The starting design is a 68-residue minibinder that lays two helices against 7,8-dihydroneopterin aldolase from Mucilaginibacter. All structures and binding effects here are computed, not measured.

Target sequence: MVKVALQGVKFFAYHGFYPEEQVLGNHFIIDVSVEFPQQHHYSDDEIAHTINYEQLYAMVDTEMCHTRKLLETVVQGIIDRVKVAYTFAEIIKVSITKQNPPLAGEVAASFIQITYHKPNDDLQ

Starting design: SSRRERRREARRLEERIEHAERKLEAMERERARDDGGDDEDRRAAREQIRRARMLLRRLRRRLRALQQ

Predicted starting complex, target first:
């Protein structure tokens, strides 16, 4: 199994349930990882045998530009893009951290993560 | 609605207002320092601040109604 990941991707974006959040914006951190079977020996030094993390970043960036009420919707959108682009992926993990959420009390961040597991095609 | 429920809603509104006020003040400070960007960016920033101020006025009115 090979794992390719982007860790700590920082955005200022306008996701939020309350209307004032969607006008004022918040700081967010995205983490995304993709795990897939090793099909090649990497001594070949070929980029076509791995996931291009520049493309992975572009998928994240695209979804972060679509303002949503729910952070789960943002995370699901990223998973769906990665799943379509890399059909060989067996595990996709995406998390979003919203800094300084509008809650009573001092909360540094709120956190949502979704994990996708590729369905088995076994004839059982 | 009970008096206890009104107090909980008021506290939630106070937190939303305080949180929004801090962010709006930061945006207003950035606008006052200006002015990288072109005219379209500056106009968009002014519109954003105006919309935030309108939303804050609505929240403050709702809070006052709960405190009557």
């Amino acid at each position: 199994m090979v794992k390719v990941a982007l860790q700590g991707v920082k955005f200022f974006a306008y996701h939020g349930f309350y209307p004032e959040e969607q006008v004022l914006g918040n700081h967010f951190i995205i983490d995304v990882s993709v795990e897939f079977p090793q099909q090649h020996h990497y001594s070949d030094d070929e980029i076509a045998h791995t996931i291009n993390y520049e493309q992975l970043y572009a998928m994240v960036d695209t979804e972060m530009c679509h303002t949503r009420k729910l952070l789960e919707t943002v995370v699901q959108g990223i998973i769906d893009r990665v799943k379509v682009a890399y059909t060989f992926a067996e595990i996709i993990k995406v998390s979003i951290t919203k800094q300084n959420p509008p809650l009573a009390g001092e909360v540094a961040a709120s956190f949502i993560q979704i994990t996708y597991h590729k369905p088995n095609d076994d004839l059982q | 609605s009970s008096r206890r429920e009104r107090r909980r809603e008021a506290r939630r509104l106070e937190e939303r207002i305080e949180h929004a006020e801090r962010k709006l003040e930061a945006m207003e400070r950035e606008r006052a320092r200006d002015d990288g960007g072109d005219d379209e960016d500056r106009r968009a920033a002014r519109e954003q601040i105006r919309r935030a101020r309108m939303l804050l006025r609505r929240l403050r009115r709702r809070l006052r109604a709960l405190q009557q």

On binder helix 1, R16, A20, K23 and M27 follow the target from Y18 to N26, a stretch that includes a short helix, while the binder's E15 and H19 meet the target's N100–A104 loop. Helix 2 brings Q48, R51, A52 and L55 against a nonpolar patch formed by target P19, V23 and L24. This is the first working design, and a change carries forward only if it improves predicted binding.

Step 1 is R16L, replacing a helix 1 arginine that rests against target Y18 and forms a salt bridge with target E20. Against the working design, it likely loses heavily on binding. The variant cannot be placed reliably on the target, plausibly because leucine has neither the reach nor the charge to pair with the glutamate.

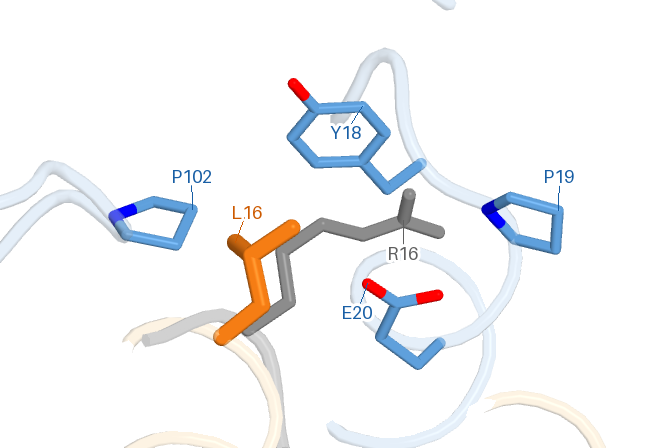
R16L laid onto the earlier pose near target Y18 and E20, with the old side chain gray, the new one orange and target residues blue. In every panel, a dashed line is a polar contact in that particular model; the text follows the consensus of the predictions, so the two can differ.

Step 2, R16H, puts histidine in place of the same arginine beside target Y18 and E20. With this change, the binder is predicted to bind less strongly. The pose shifts: H16 meets target F12, N26 and H27 and hydrogen-bonds to the G25 backbone. Binder H19 also reaches target F12, and binder R12 touches target H27 but comes close to the similarly charged K10. The new contacts apparently do not repay the lost salt bridge and possible repulsion.

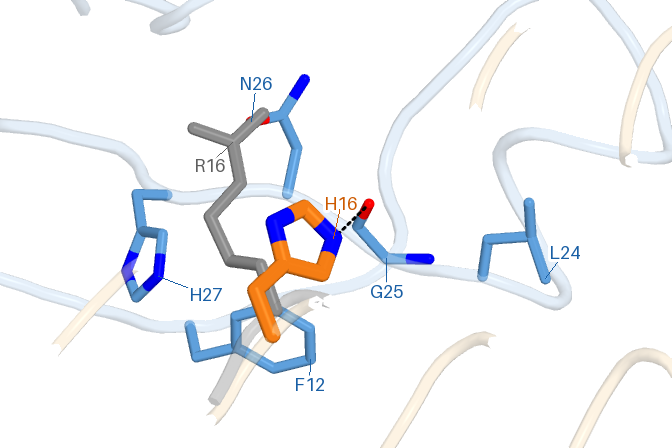
R16H with the old binder laid onto the new pose, near target F12, G25, N26 and H27.

Step 3 is Q48L/A52Y on helix 2. Q48 touches target V23 and hydrogen-bonds to its backbone and to target Y14, while A52 sits against target L24. The pair produces a large predicted loss in binding, and no dependable pose emerges. Tyrosine may be too bulky for the alanine's space, and leucine cannot make the glutamine's hydrogen bonds; either could contribute.

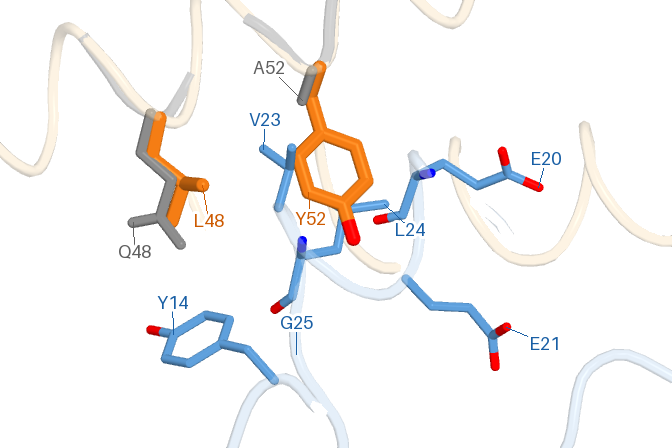
Q48L/A52Y laid onto the earlier pose, with target Y14, V23 and L24.

Step 4, L24V, shortens a helix 1 leucine that only grazes the target's own L24. The predicted verdict is neutral. Valine makes the same glancing contact, and binder Q48 gains a hydrogen bond to the target L24 backbone. The position seems too peripheral for this swap to matter.

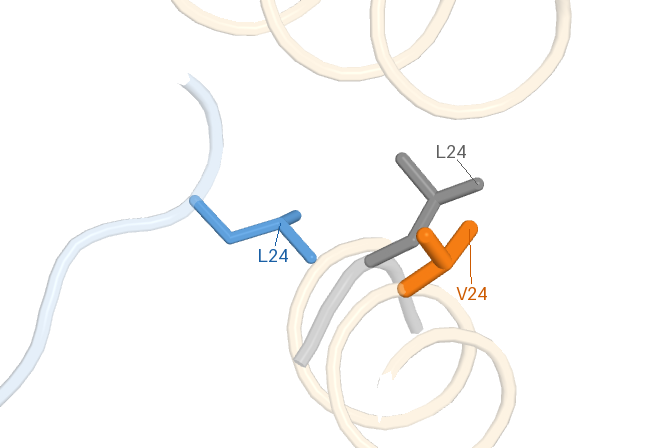
Binder change L24V beside target L24.

Step 5, R16M/L59A, replaces the arginine at target Y18 and E20, along with a helix 2 leucine that just brushes E20. It likely falls far behind the working design on binding. No clear binding arrangement is found. The missing salt bridge is a reasonable suspect, though this step does not separate the two changes.

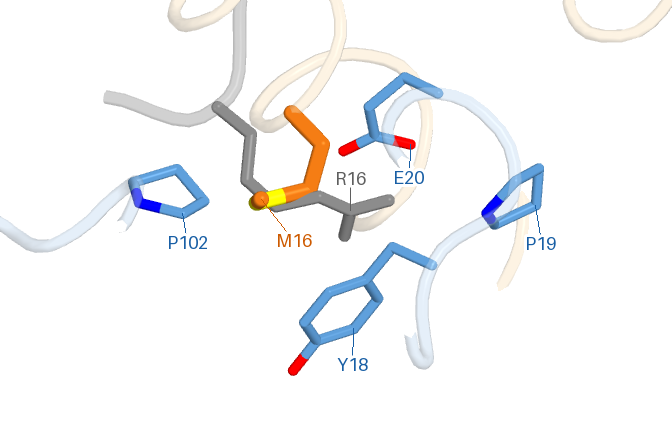
R16M with target Y18, P19, E20 and P102.

Step 6 is A52E, at the alanine lying against target L24. So changed, the binder is expected to bind much less strongly, and its placement becomes uncertain. Glutamate probably forces a larger, charged group against a nonpolar surface, with target E20 nearby to repel it.

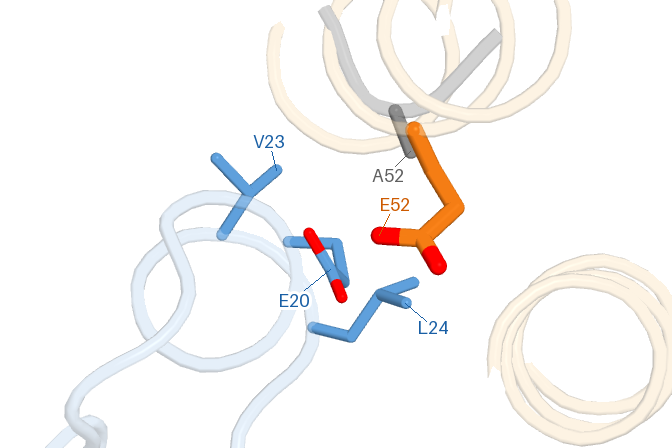
A52E laid onto the earlier pose, with target E20, V23 and L24.

Step 7, R16L/Q48N, alters both the arginine at target Y18 and E20 and the glutamine bonded to target Y14 and V23. Introduced into the working design, it produces a large computed loss in binding, without a trustworthy pose. R16L alone does similar damage, so the effect of the shorter amide at position 48 cannot be read here.

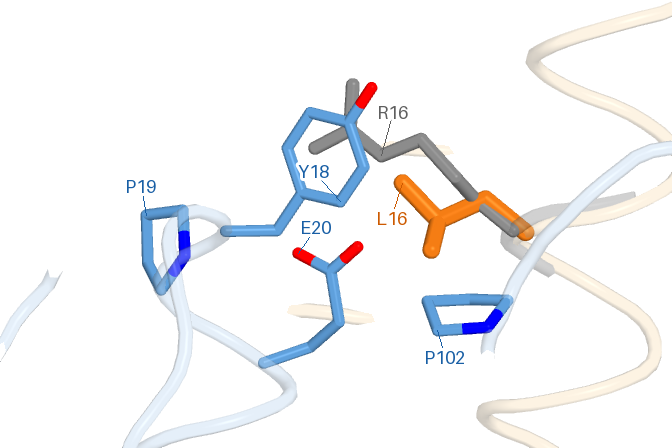
R16L laid onto the earlier pose, with target Y18, P19 and E20.

Step 8 is H19N/K23I on helix 1. H19 touches target P102 and hydrogen-bonds to the N100 backbone; K23 lies along target L24 and hydrogen-bonds to N26 and the G25 backbone. The predicted verdict is a large loss, with no reliable placement. Asparagine offers less surface to the proline and isoleucine lacks the lysine's amine, so either or both could be responsible.

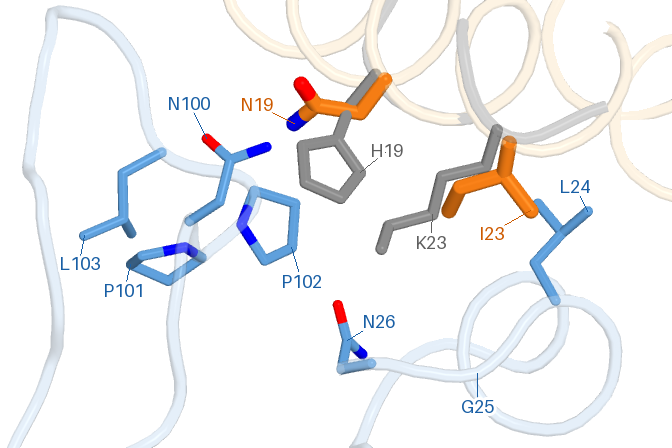
H19N/K23I laid onto the earlier pose, with target L24, G25, N26, N100 and P102.

Step 9, E15K/K23R, reverses the charge of a glutamate touching target A104 and swaps the lysine at target L24, G25 and N26 for arginine. Against the working design, it likely ties on binding. K15 contacts target L103 as well as A104. R23 keeps target L24 and the G25 bond, adds F12 and gives up the N26 bond. Either long, positive side chain seems workable at position 23, unless the two changes offset each other.

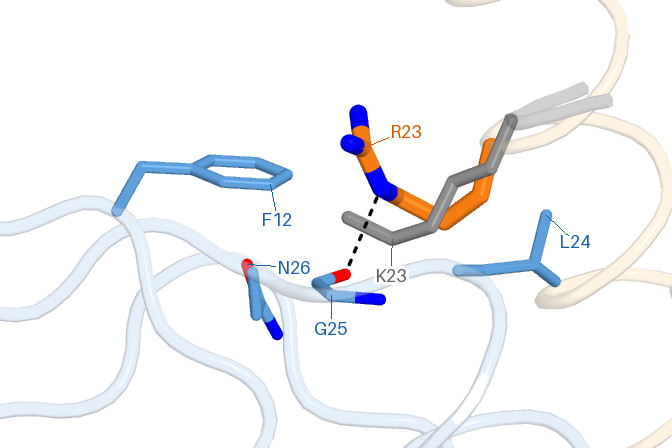
K23R with target F12, L24, G25 and N26.

Step 10 is R16M alone, again at the arginine that meets target Y18 and E20. With it, the binder is predicted to bind far less strongly, and no convincing pose remains. Methionine is long and flexible but uncharged. Together with the leucine and histidine results, this suggests that the site needs a positive charge able to reach target E20.

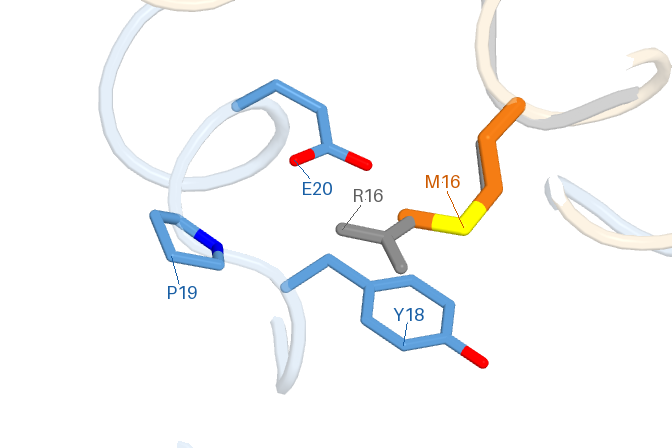
R16M laid onto the earlier pose, with target Y18, P19 and E20.

Step 11, L55S, replaces the helix 2 leucine that covers target P19 and V23. It produces a large loss in modelled binding and leaves the binder's position unresolved. Small, polar serine presumably cannot bury this hydrophobic patch as leucine does.

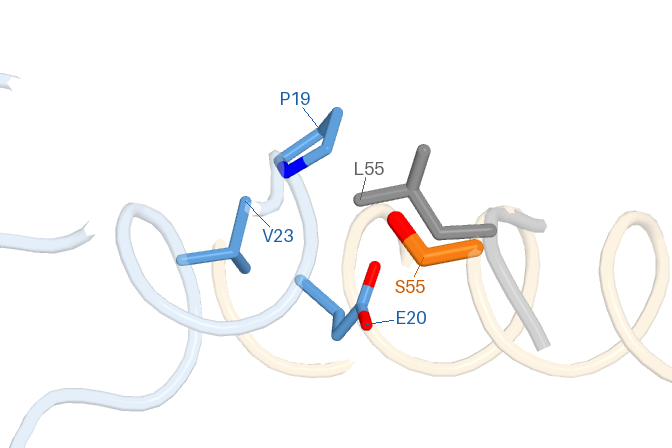
L55S laid onto the earlier pose, with target P19, E20 and V23.

Step 12, R51A, trims a helix 2 arginine that leans on target V23. The computed verdict is neutral. Alanine hardly reaches the valine, which suggests that neither this contact nor this charge contributes much. The working design is still the starting sequence.

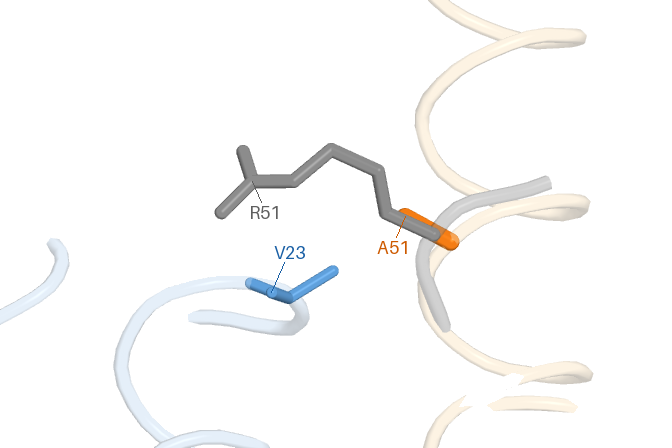
R51A beside target V23.

Step 13 is H19W/R51K, changing the histidine at target N100 and P102 and the arginine at target V23. Against the working design, it likely wins on binding by a wide margin, and both changes carry forward. The pose shifts. W19 keeps target P102 and the N100 backbone bond while adding E20, E21 and L24, and K51 stays on target V23. A plausible reading is that the larger ring, still a hydrogen-bond donor, bridges the target's loop and short helix. Neither change is tested alone, however, so the gain belongs to the pair.

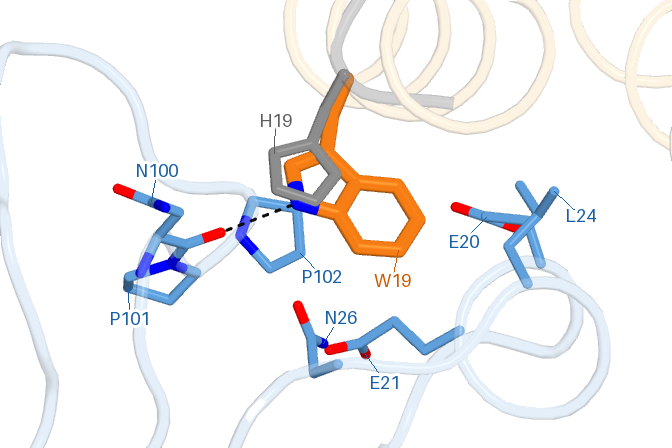
H19W with target E20, E21, L24, N100 and P102.

Step 14, E15A, shortens the helix 1 glutamate beside target A104. With this change, the binder is predicted to bind more strongly, and A15 joins the working design. Alanine nestles against both target L103 and A104. Lysine reaches the same pair in step 9, alongside K23R, without a gain, so the benefit may come from putting a small, uncharged, helix-favoring residue next to this nonpolar part of the loop.

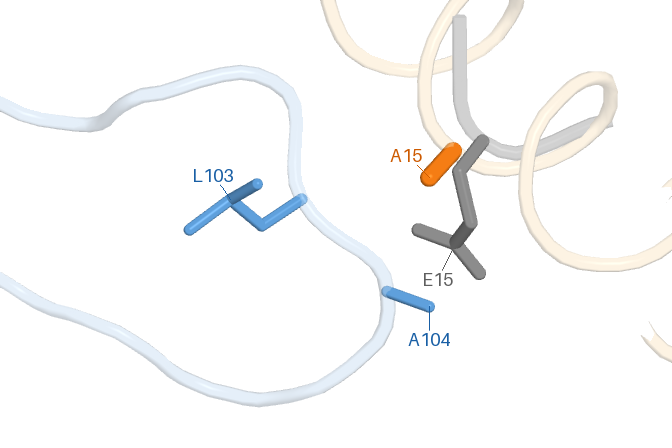
E15A with target L103 and A104.

Step 15 is S2T/Q48V. S2 has no lasting contact with the target, and Q48 at this point touches target V23 and hydrogen-bonds to its backbone. The pair produces no net change in predicted binding and is not kept. T2 stays off the interface, V48 touches target V23 without the hydrogen bond, and binder M27 loses its contact with target L24. Both lost interactions appear dispensable in this background.

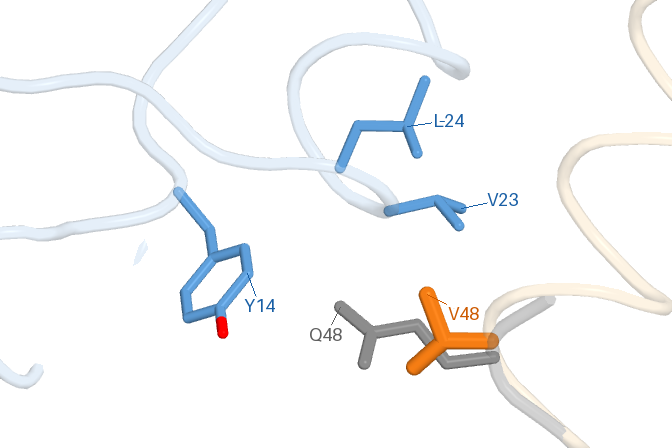
Q48V with target Y14, V23 and L24.

Step 16, A26I/E47D, changes one residue on each binder helix, neither in regular contact with the target. The predicted verdict is neutral, and the working design stays as it is. The new side chains do not engage the target either, which probably explains the tie.

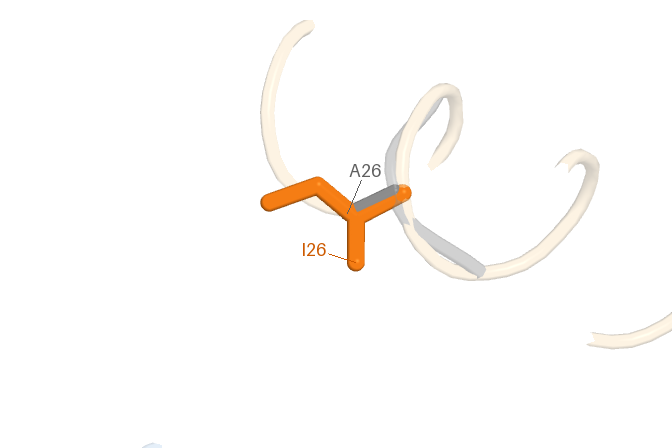
A26I, with no target residue close enough to be drawn.

The best design overall is E15A/H19W/R51K. It is predicted to bind far better than the starting design, and its interface is modelled with confidence.

Final design: SSRRERRREARRLEARIEWAERKLEAMERERARDDGGDDEDRRAAREQIRKARMLLRRLRRRLRALQQ

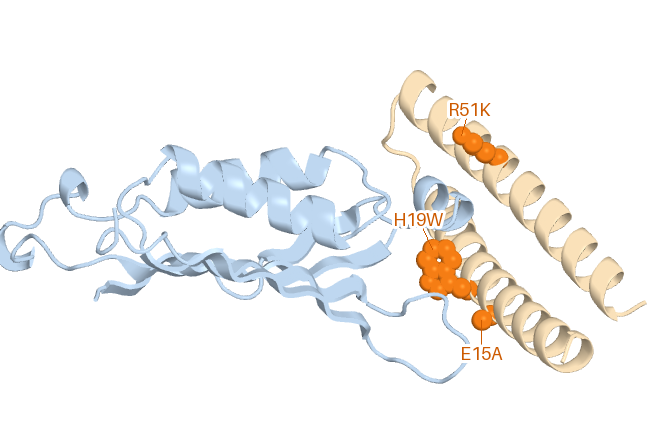
The whole final complex, with the target pale blue, the binder pale orange and the E15A/H19W/R51K side chains as orange spheres.

The predictions favor a binder that covers the target's short helix and the neighboring N100–A104 loop together. On binder helix 1, that means arginine at 16 to pair with target E20 and lie against Y18, and a small, uncharged residue at 15 beside target L103 and A104. Tryptophan at 19, favored in combination with K51, spans the two target segments while bonding to the N100 backbone. A long, positive side chain at binder position 23 appears to suit target L24 and the polar groups beside it.

On helix 2, the predictions favor alanine at 52 against target L24 and a substantial hydrophobic residue such as leucine at 55 over target P19 and V23. Binder positions 24 and 51 are more forgiving, and 48 accepts valine in the improved design. The changes to avoid are leucine, methionine or histidine at 16, glutamate at 52 and serine at 55, along with the pairs Q48L/A52Y and H19N/K23I.